Nanobody variants against a Bacteroidota/Chlorobiota thioesterase

The starting design was a 123-residue nanobody (VHH) modelled against a thioesterase from the Bacteroidota/Chlorobiota group. All structures and rankings here came from predictions of the interface, with no experiment behind them.

Target sequence: MTDLPILHTSRIPVRWGDMDALGHVNNARYFTYAEQARIEWMHSALDGDWSESGPILASISADFKRPIVHPATVEVQVLGGEPGRSSLKQPYRLLVDGEVMCEMTGVIVWVSRETGRPVSLPEPIRAAATGAP

Starting nanobody: QVQLQESGGGLVQAGGSLRVSCAASGRTFGLAAMAWFRQAPGKEREFLAAMNRYGLTKYGDSVRGRFTISRDYAKNSVDLQLDGLRPEDTAVYYCAADRYVFLGTKPGLYDYWGQGTQVTVSS

A model of the two together, with the target as the first chain:
Amino acid sequence: MTDLPILHTSRIPVRWGDMDALGHVNNARYFTYAEQARIEWMHSALDGDWSESGPILASISADFKRPIVHPATVEVQVLGGEPGRSSLKQPYRLLVDGEVMCEMTGVIVWVSRETGRPVSLPEPIRAAATGAP
Amino acid sequence: QVQLQESGGGLVQAGGSLRVSCAASGRTFGLAAMAWFRQAPGKEREFLAAMNRYGLTKYGDSVRGRFTISRDYAKNSVDLQLDGLRPEDTAVYYCAADRYVFLGTKPGLYDYWGQGTQVTVSS
């Protein structure tokens, strides 16, 4: 993960309301931060109208390394991934002040909005997905 | 059931400005994007602008730089500021909504529509 290309970086301020009763950002919020960065990346990569099909998050895993506390700005890095025909395995890294707080890997599947069945990744997504020259 | 209601249309002289607003009501959970289209007599509906729940925006080429989409959190509305209006901007302006965060430009991509508000630009 440490040498994967960075496809997109989002800087997300932690809200006081993201904190749980233990005084740390609720771990479920980390997935929301990753979602925002993923959607920003997909928006920048897509061209034209892609509304006949769309991404579904099929799975996501996370290694929580350090707790995040307010105030902070989370740097969410969308990293170079592994595209298949209809799926994309995409890693994420969450940092505060240069320190890695969480590492994630998501599997996204592109599906027909009409049928719910898998379809091929949009070519702009596939082209952007690895970060390879 | 989602209801979309446009407001703010009217008559304005060329070079003038209007703000049109779209309020959503009913079962609005899950709405992820809102868009503005317009339709002049005898023409197809034309995409103007869209915004998703993350604040990402998209504009039609014909209106880039003149129209601005924004969210008014106090009114819980999505507004379109129409600046530098010309007689050819005369049309019915429609609000549309979609449960999908990606900002499509074709009318058939939107599940919910308002009734429209008339904008008339005189020379």

Numbering runs sequentially along each chain, not by an antibody scheme. The nanobody's CDR2 lay against a target helix. Its Tyr54 hydrogen-bonded to target Glu35 and rested on Gln36 and Ile39, while its Leu56 covered target Ile39, Glu40 and His43. Binder Lys58 hydrogen-bonded to the backbone of Gly48 in a target loop. In CDR3, Asp98 formed a salt bridge with target Arg113, and Tyr100 leaned on the same arginine. Binder Val101 and Phe102 both met target Ile39, and the phenylalanine also reached target Pro55.

1. Asn52→Asp/Asp98→Trp scored below the starting design. Binder Asn52 had only grazed target Ile39, whereas Asp98 had paired with target Arg113, and tryptophan carries no charge for that bridge. The variant had no reliable pose, and the effects of the two changes could not be separated.

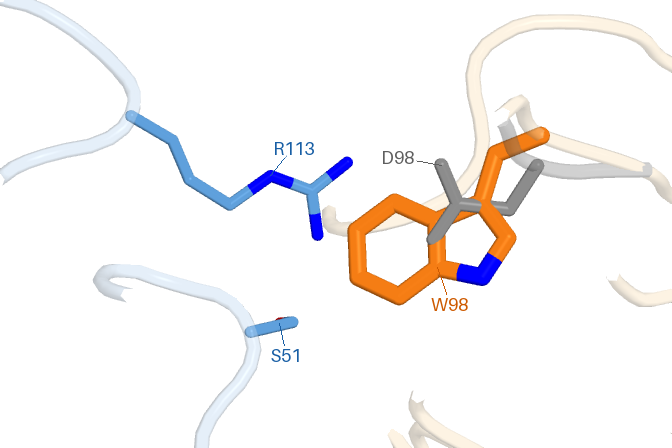
Binder Asp98→Trp near target Ser51 and Arg113, with the variant laid onto the earlier pose, the old side chain gray, the new one orange and target residues blue. Dashes in these pictures mark polar contacts in a single prediction; the text goes by what most predictions agree on, which may be fewer bonds.

2. Thr57→Asn ranked lower than the start. This CDR2 threonine had only brushed target His43, yet the variant could not be placed with confidence. The contacts did not explain the loss.

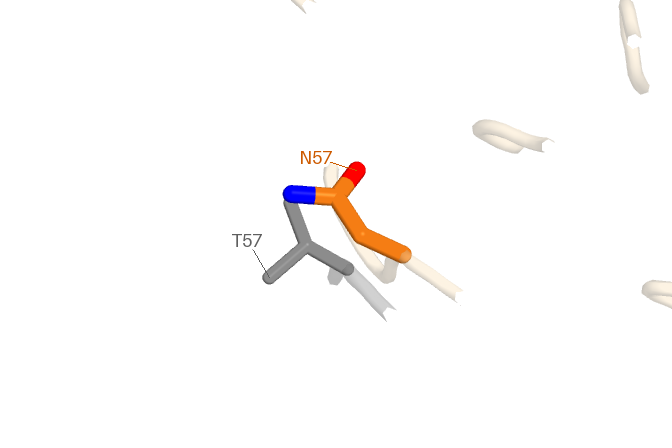
Binder Thr57→Asn, with no target residue near enough to draw.

3. Tyr54→Gln/Asp98→Asn was computed to be unfavorable. One change removed the ring lying on target Gln36 and Ile39, and the other neutralized the partner of target Arg113. Amides can still hydrogen-bond, but they supply neither an aromatic face nor a charge. Either loss could have accounted for the uncertain pose.

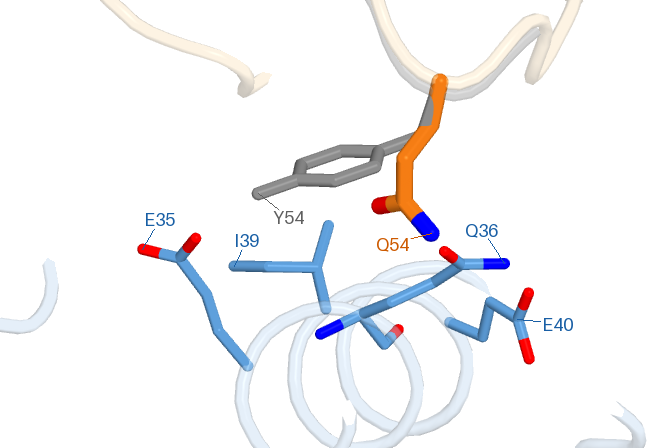
Binder Tyr54→Gln, laid onto the earlier pose, with target Glu35, Gln36, Ile39 and Glu40.

4. Phe102→Gly scored below the start. The CDR3 ring had rested on target Ile39 and Pro55, and without it no dependable pose emerged. Glycine probably left this nonpolar surface uncovered and also made the loop more flexible.

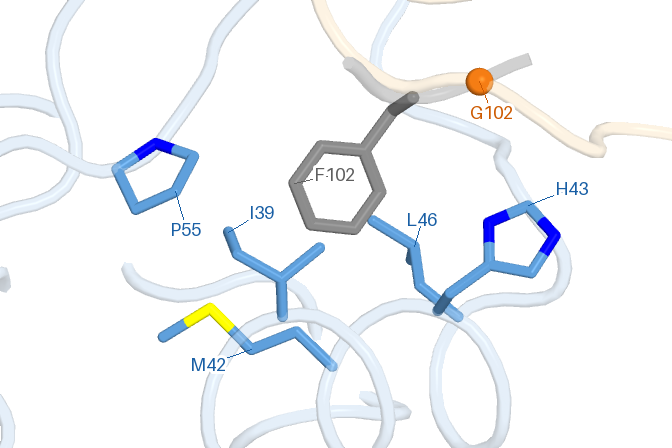
Binder Phe102→Gly with target Ile39, Met42, His43, Leu46 and Pro55.

5. With Leu56→Phe/Asp98→Val, the design ranked lower. The larger ring may have fitted poorly where leucine had lain along the target helix, and valine could not form the bridge to target Arg113. No confident placement was available to check either idea.

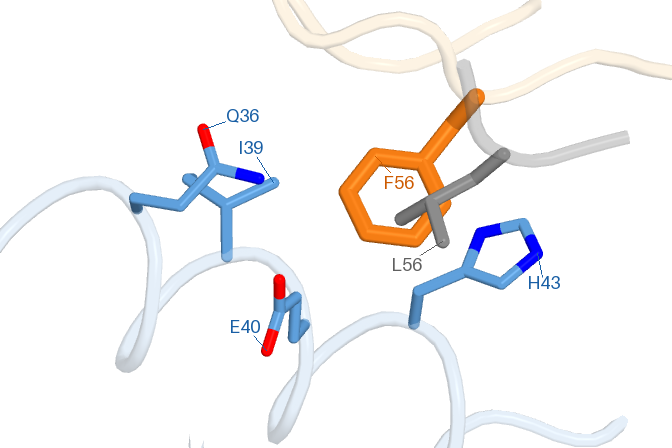
Binder Leu56→Phe with target Gln36, Ile39, Glu40 and His43.

6. Tyr54→Lys was computed to be unfavorable. Lysine could in principle pair with target Glu35, the tyrosine's hydrogen-bond partner, but the variant found no clear pose. This single change suggested that a flexible, charged chain was a poor substitute for a ring lying against the helix.

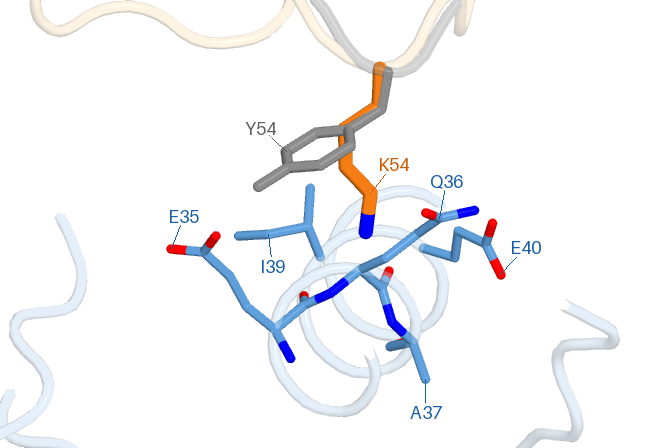
Binder Tyr54→Lys, overlaid on the earlier pose, near target Glu35, Gln36, Ile39 and Glu40.

7. Lys106→Pro ranked lower than the start. This CDR3 lysine had made no lasting target contact, so no lost interaction explained the doubtful placement. Proline restricts the backbone and lacks an amide hydrogen, which may have disturbed the loop.

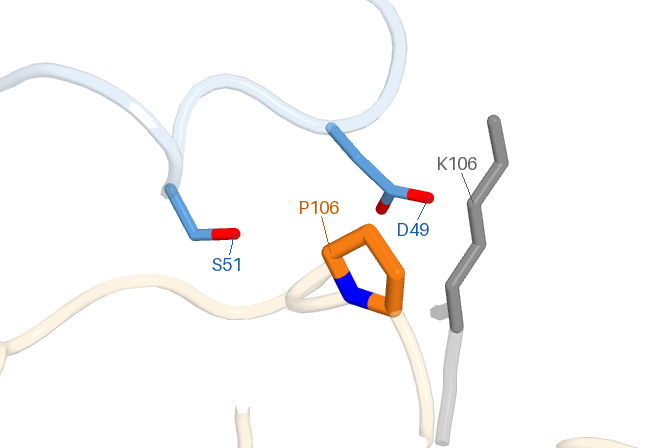
Binder Lys106→Pro, laid onto the earlier pose, with target Asp49 and Ser51.

8. Phe102→Arg/Thr105→Asp scored below the start. Arginine put a charge where the ring had met nonpolar target Ile39 and Pro55, while binder Thr105 had lacked a steady partner. The pose became unreliable, plausibly through loss of the ring, though the added aspartate could also have contributed.

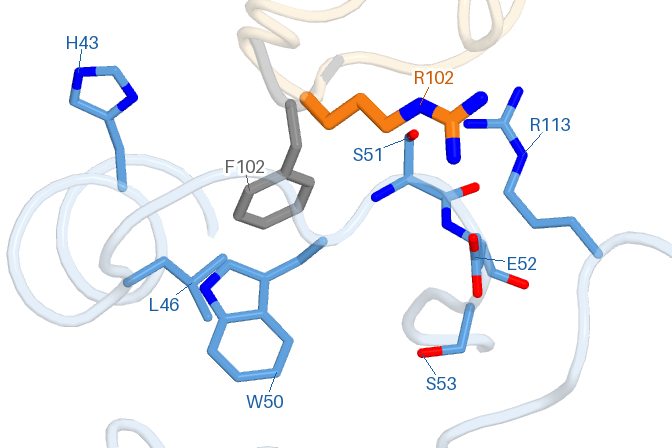
Binder Phe102→Arg, overlaid on the earlier pose, near target His43, Leu46, Trp50 and Arg113.

9. Leu56→Val was computed to be unfavorable. Leucine had spanned target Ile39, Glu40 and His43, and the variant had no trustworthy pose. Valine is also hydrophobic but is one carbon shorter, so it may have lacked the reach to cover this face of the helix.

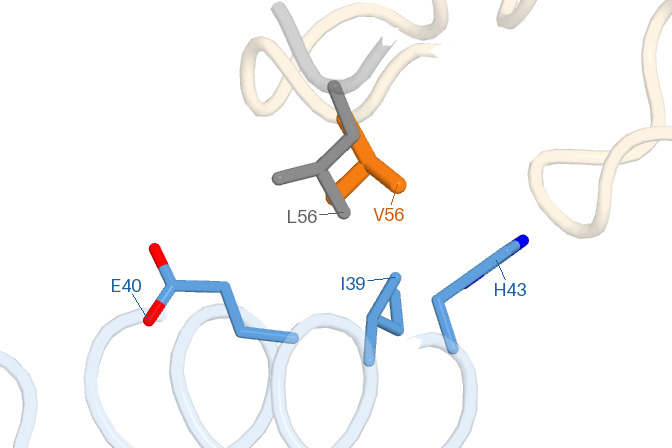
Binder Leu56→Val with target Ile39, Glu40 and His43.

10. Ala33→Leu/Tyr100→Phe ranked lower, leaving the starting design as the current lead. Ala33 in CDR1 had made no steady target contact, and binder Tyr100 had leaned on target Arg113. Extra bulk at position 33 might have shifted the neighboring loops, but the pose was uncertain and neither change was isolated.

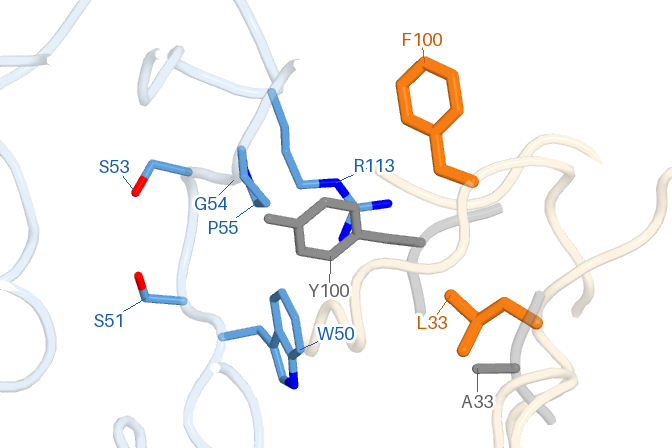
Binder Ala33→Leu/Tyr100→Phe with target Trp50, Ser51, Ser53, Gly54, Pro55 and Arg113.

11. Gly104→Lys scored far above the start and became the current lead. The glycine had no steady target contact, and the lysine sat near target Arg113, a like charge, so its own contacts did not explain the gain. Elsewhere, the backbone of binder Tyr54 gained a hydrogen bond to target Gln36, and binder Tyr100 settled against target Trp50 and Ser53. Binder Lys58 lost its bond to target Gly48. Replacing a flexible glycine may have steered CDR3 toward a better-fitting shape.

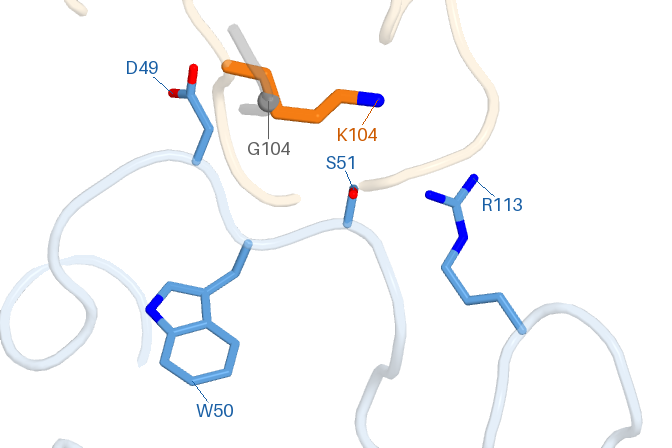
Binder Gly104→Lys with target Asp49, Trp50, Ser51 and Arg113.

12. Phe102→Gly, now with Lys104 in place, ranked far lower than the current lead. In that lead the ring occupied a largely hydrophobic pocket of target Met42, His43, Leu46, Pro55 and Trp110. Removing it again left no convincing pose, consistent with Phe102 acting as an anchor.

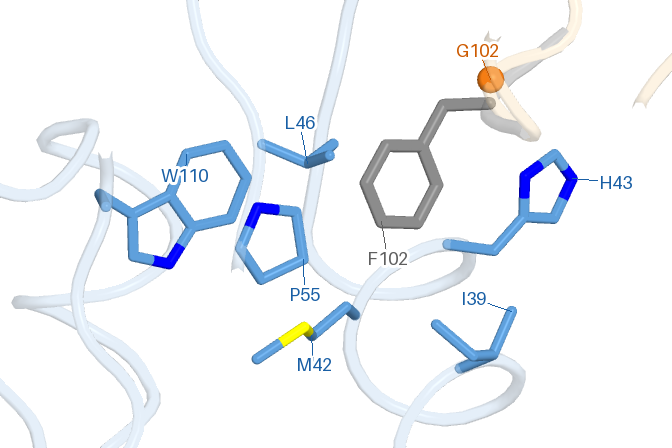
Binder Phe102→Gly, laid onto the earlier pose, with target Ile39, Met42, His43, Leu46, Pro55 and Trp110.

13. Leu56→Ile/Tyr100→Phe was computed to be favorable, and both changes joined Lys104 in the current lead. Binder Ile56 kept leucine's contacts with target Ile39, Glu40 and His43. Binder Phe100 gave up tyrosine's hydrogen bond to the backbone of target Ser53, but stayed against Trp50, Ser51, Ser53 and Arg113 and added Gly54. The backbone of binder Leu103 also gained a hydrogen bond to target His43. The hydroxyl thus seemed dispensable here, although neither change could be credited alone. In variant 10, Phe100 had come with Leu33 and without Lys104.

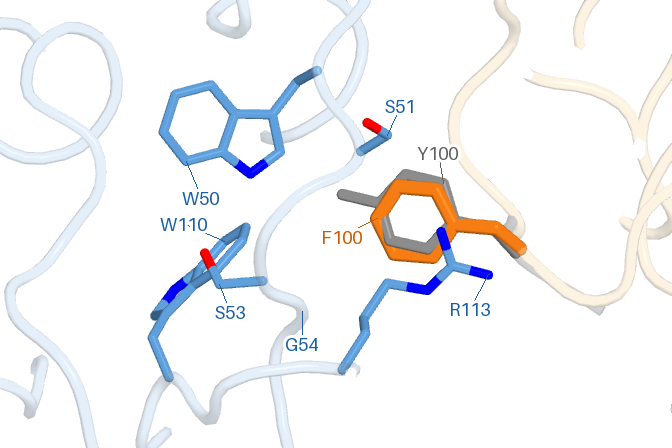
Binder Tyr100→Phe with target Trp50, Ser51, Ser53, Gly54, Trp110 and Arg113.

14. Phe100→Ile/Leu103→Ile scored far below the current lead. Binder Ile100 held none of the ring's contacts. Binder Ile103 still touched target His43, but its backbone now bonded to the backbone of target Trp50 instead. Binder Phe102 traded target Leu46 and Trp110 for Ile39 and Trp50, binder Lys104 met target Ser51, and binder Tyr54 lost its backbone bond to target Gln36. A branched side chain apparently could not stand in for the flat ring, though the change at 103 may have shared in the rearrangement.

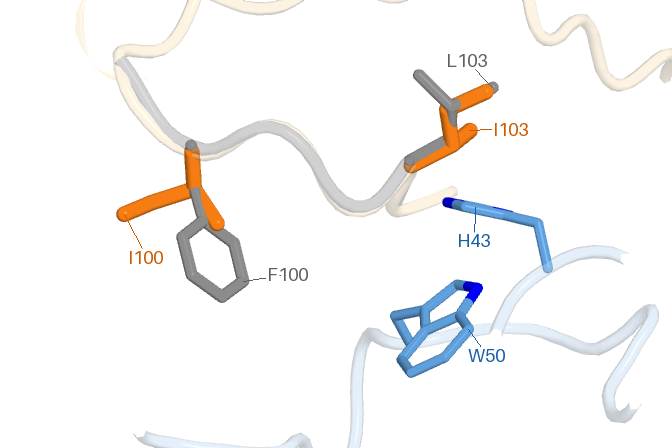
Binder Phe100→Ile/Leu103→Ile, with the old binder laid onto the new pose, near target His43 and Trp50.

15. Phe100→Tyr/Lys104→Gly ranked far lower than the current lead. These reversions left Ile56 as the only difference from the start, and no firm pose remained. Lys104 had only skimmed target Asp49, Trp50 and Ser51. Still, tyrosine had been tolerated in variant 11, so the return of glycine was the likelier cause, perhaps through loop shape.

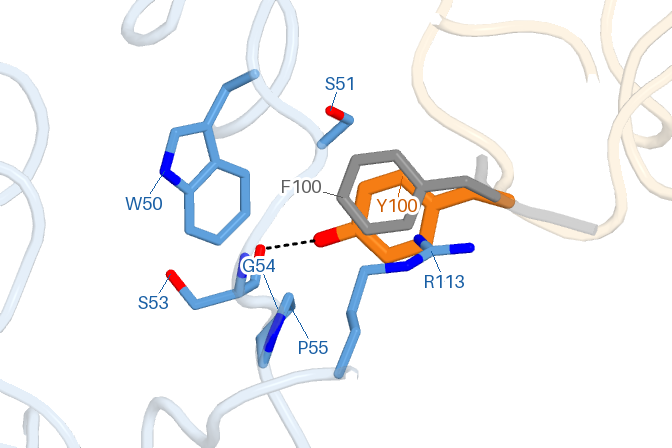
Binder Phe100→Tyr with target Trp50, Ser51, Ser53, Gly54, Pro55 and Arg113.

16. Arg99→Gln/Val101→Asn was computed to be strongly unfavorable. Binder Arg99 had no persistent target partner, and Val101 had made only glancing contact with target Ile39 and His43, so contacts did little to explain the unresolved pose. These residues flank Phe100, and either might have helped hold the CDR3 rings in position.

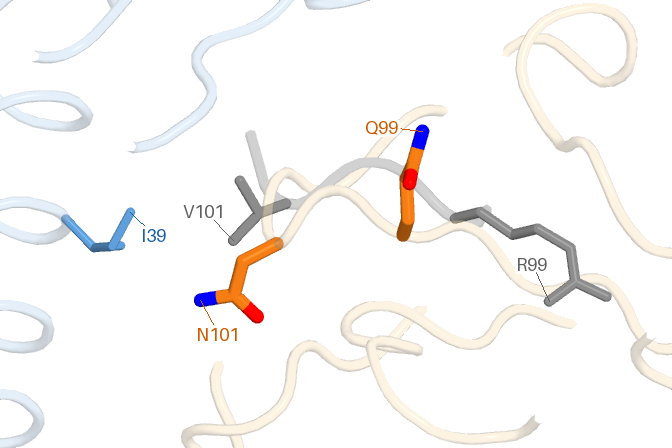
Binder Arg99→Gln/Val101→Asn with target Ile39.

17. Phe100→Glu/Lys104→Thr scored far below the current lead. Glutamate might have paired with target Arg113, but it lacked the flat surface that had lain against that residue and target Trp50. Threonine also replaced the lysine introduced in variant 11. The complex could not be modelled confidently, and either change could have been responsible.

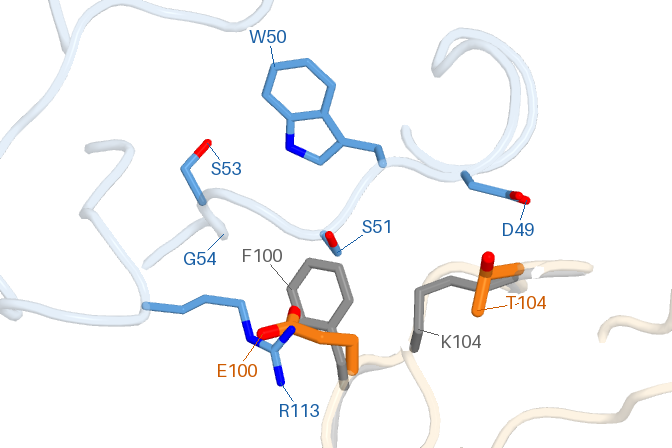
Binder Phe100→Glu/Lys104→Thr, laid onto the earlier pose, with target Asp49, Trp50, Ser51, Ser53, Gly54 and Arg113.

The best design overall was variant 13, carrying Leu56→Ile/Tyr100→Phe/Gly104→Lys. It ranked far higher than the start, and its interface was predicted with confidence.

Final nanobody: QVQLQESGGGLVQAGGSLRVSCAASGRTFGLAAMAWFRQAPGKEREFLAAMNRYGITKYGDSVRGRFTISRDYAKNSVDLQLDGLRPEDTAVYYCAADRFVFLKTKPGLYDYWGQGTQVTVSS

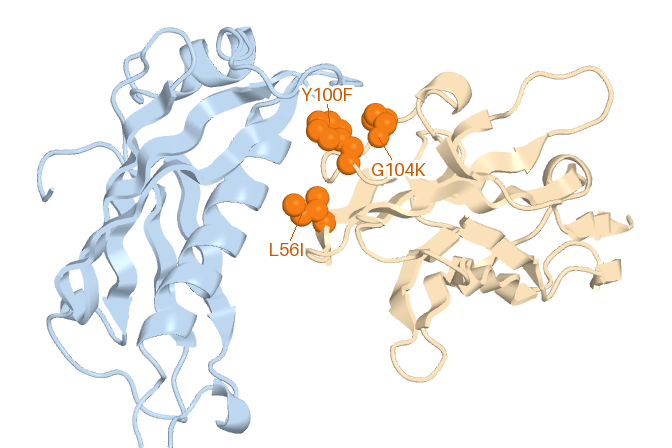
The whole final complex, with the target pale blue, the binder pale orange and side chains that differ from the start as orange spheres.

Against this target, the predictions favored a CDR2 that covered the helix from Glu35 to His43, with tyrosine at binder position 54 and isoleucine or leucine at 56. In CDR3 they favored an aromatic ring at 100 against target Trp50 and Arg113, and phenylalanine at 102 in the pocket of target Met42, His43, Leu46, Pro55 and Trp110. Lysine at 104 was strongly preferred to glycine, probably for an indirect reason.

Polar contacts completed the modelled interface. Binder Asp98 bridged to target Arg113, and the backbone of binder Leu103 bonded to target His43. Target Asp49 formed hydrogen bonds with binder Thr105 and the Lys106 backbone, with binder Leu109 resting against it.

The predictions argued against lysine at binder position 54, valine at 56, asparagine at 57, glycine at 102 and proline at 106. They also disfavored variants that lost the acid at 98 or the ring at 100, or that altered Arg99 and Val101, although those changes were only tried in pairs.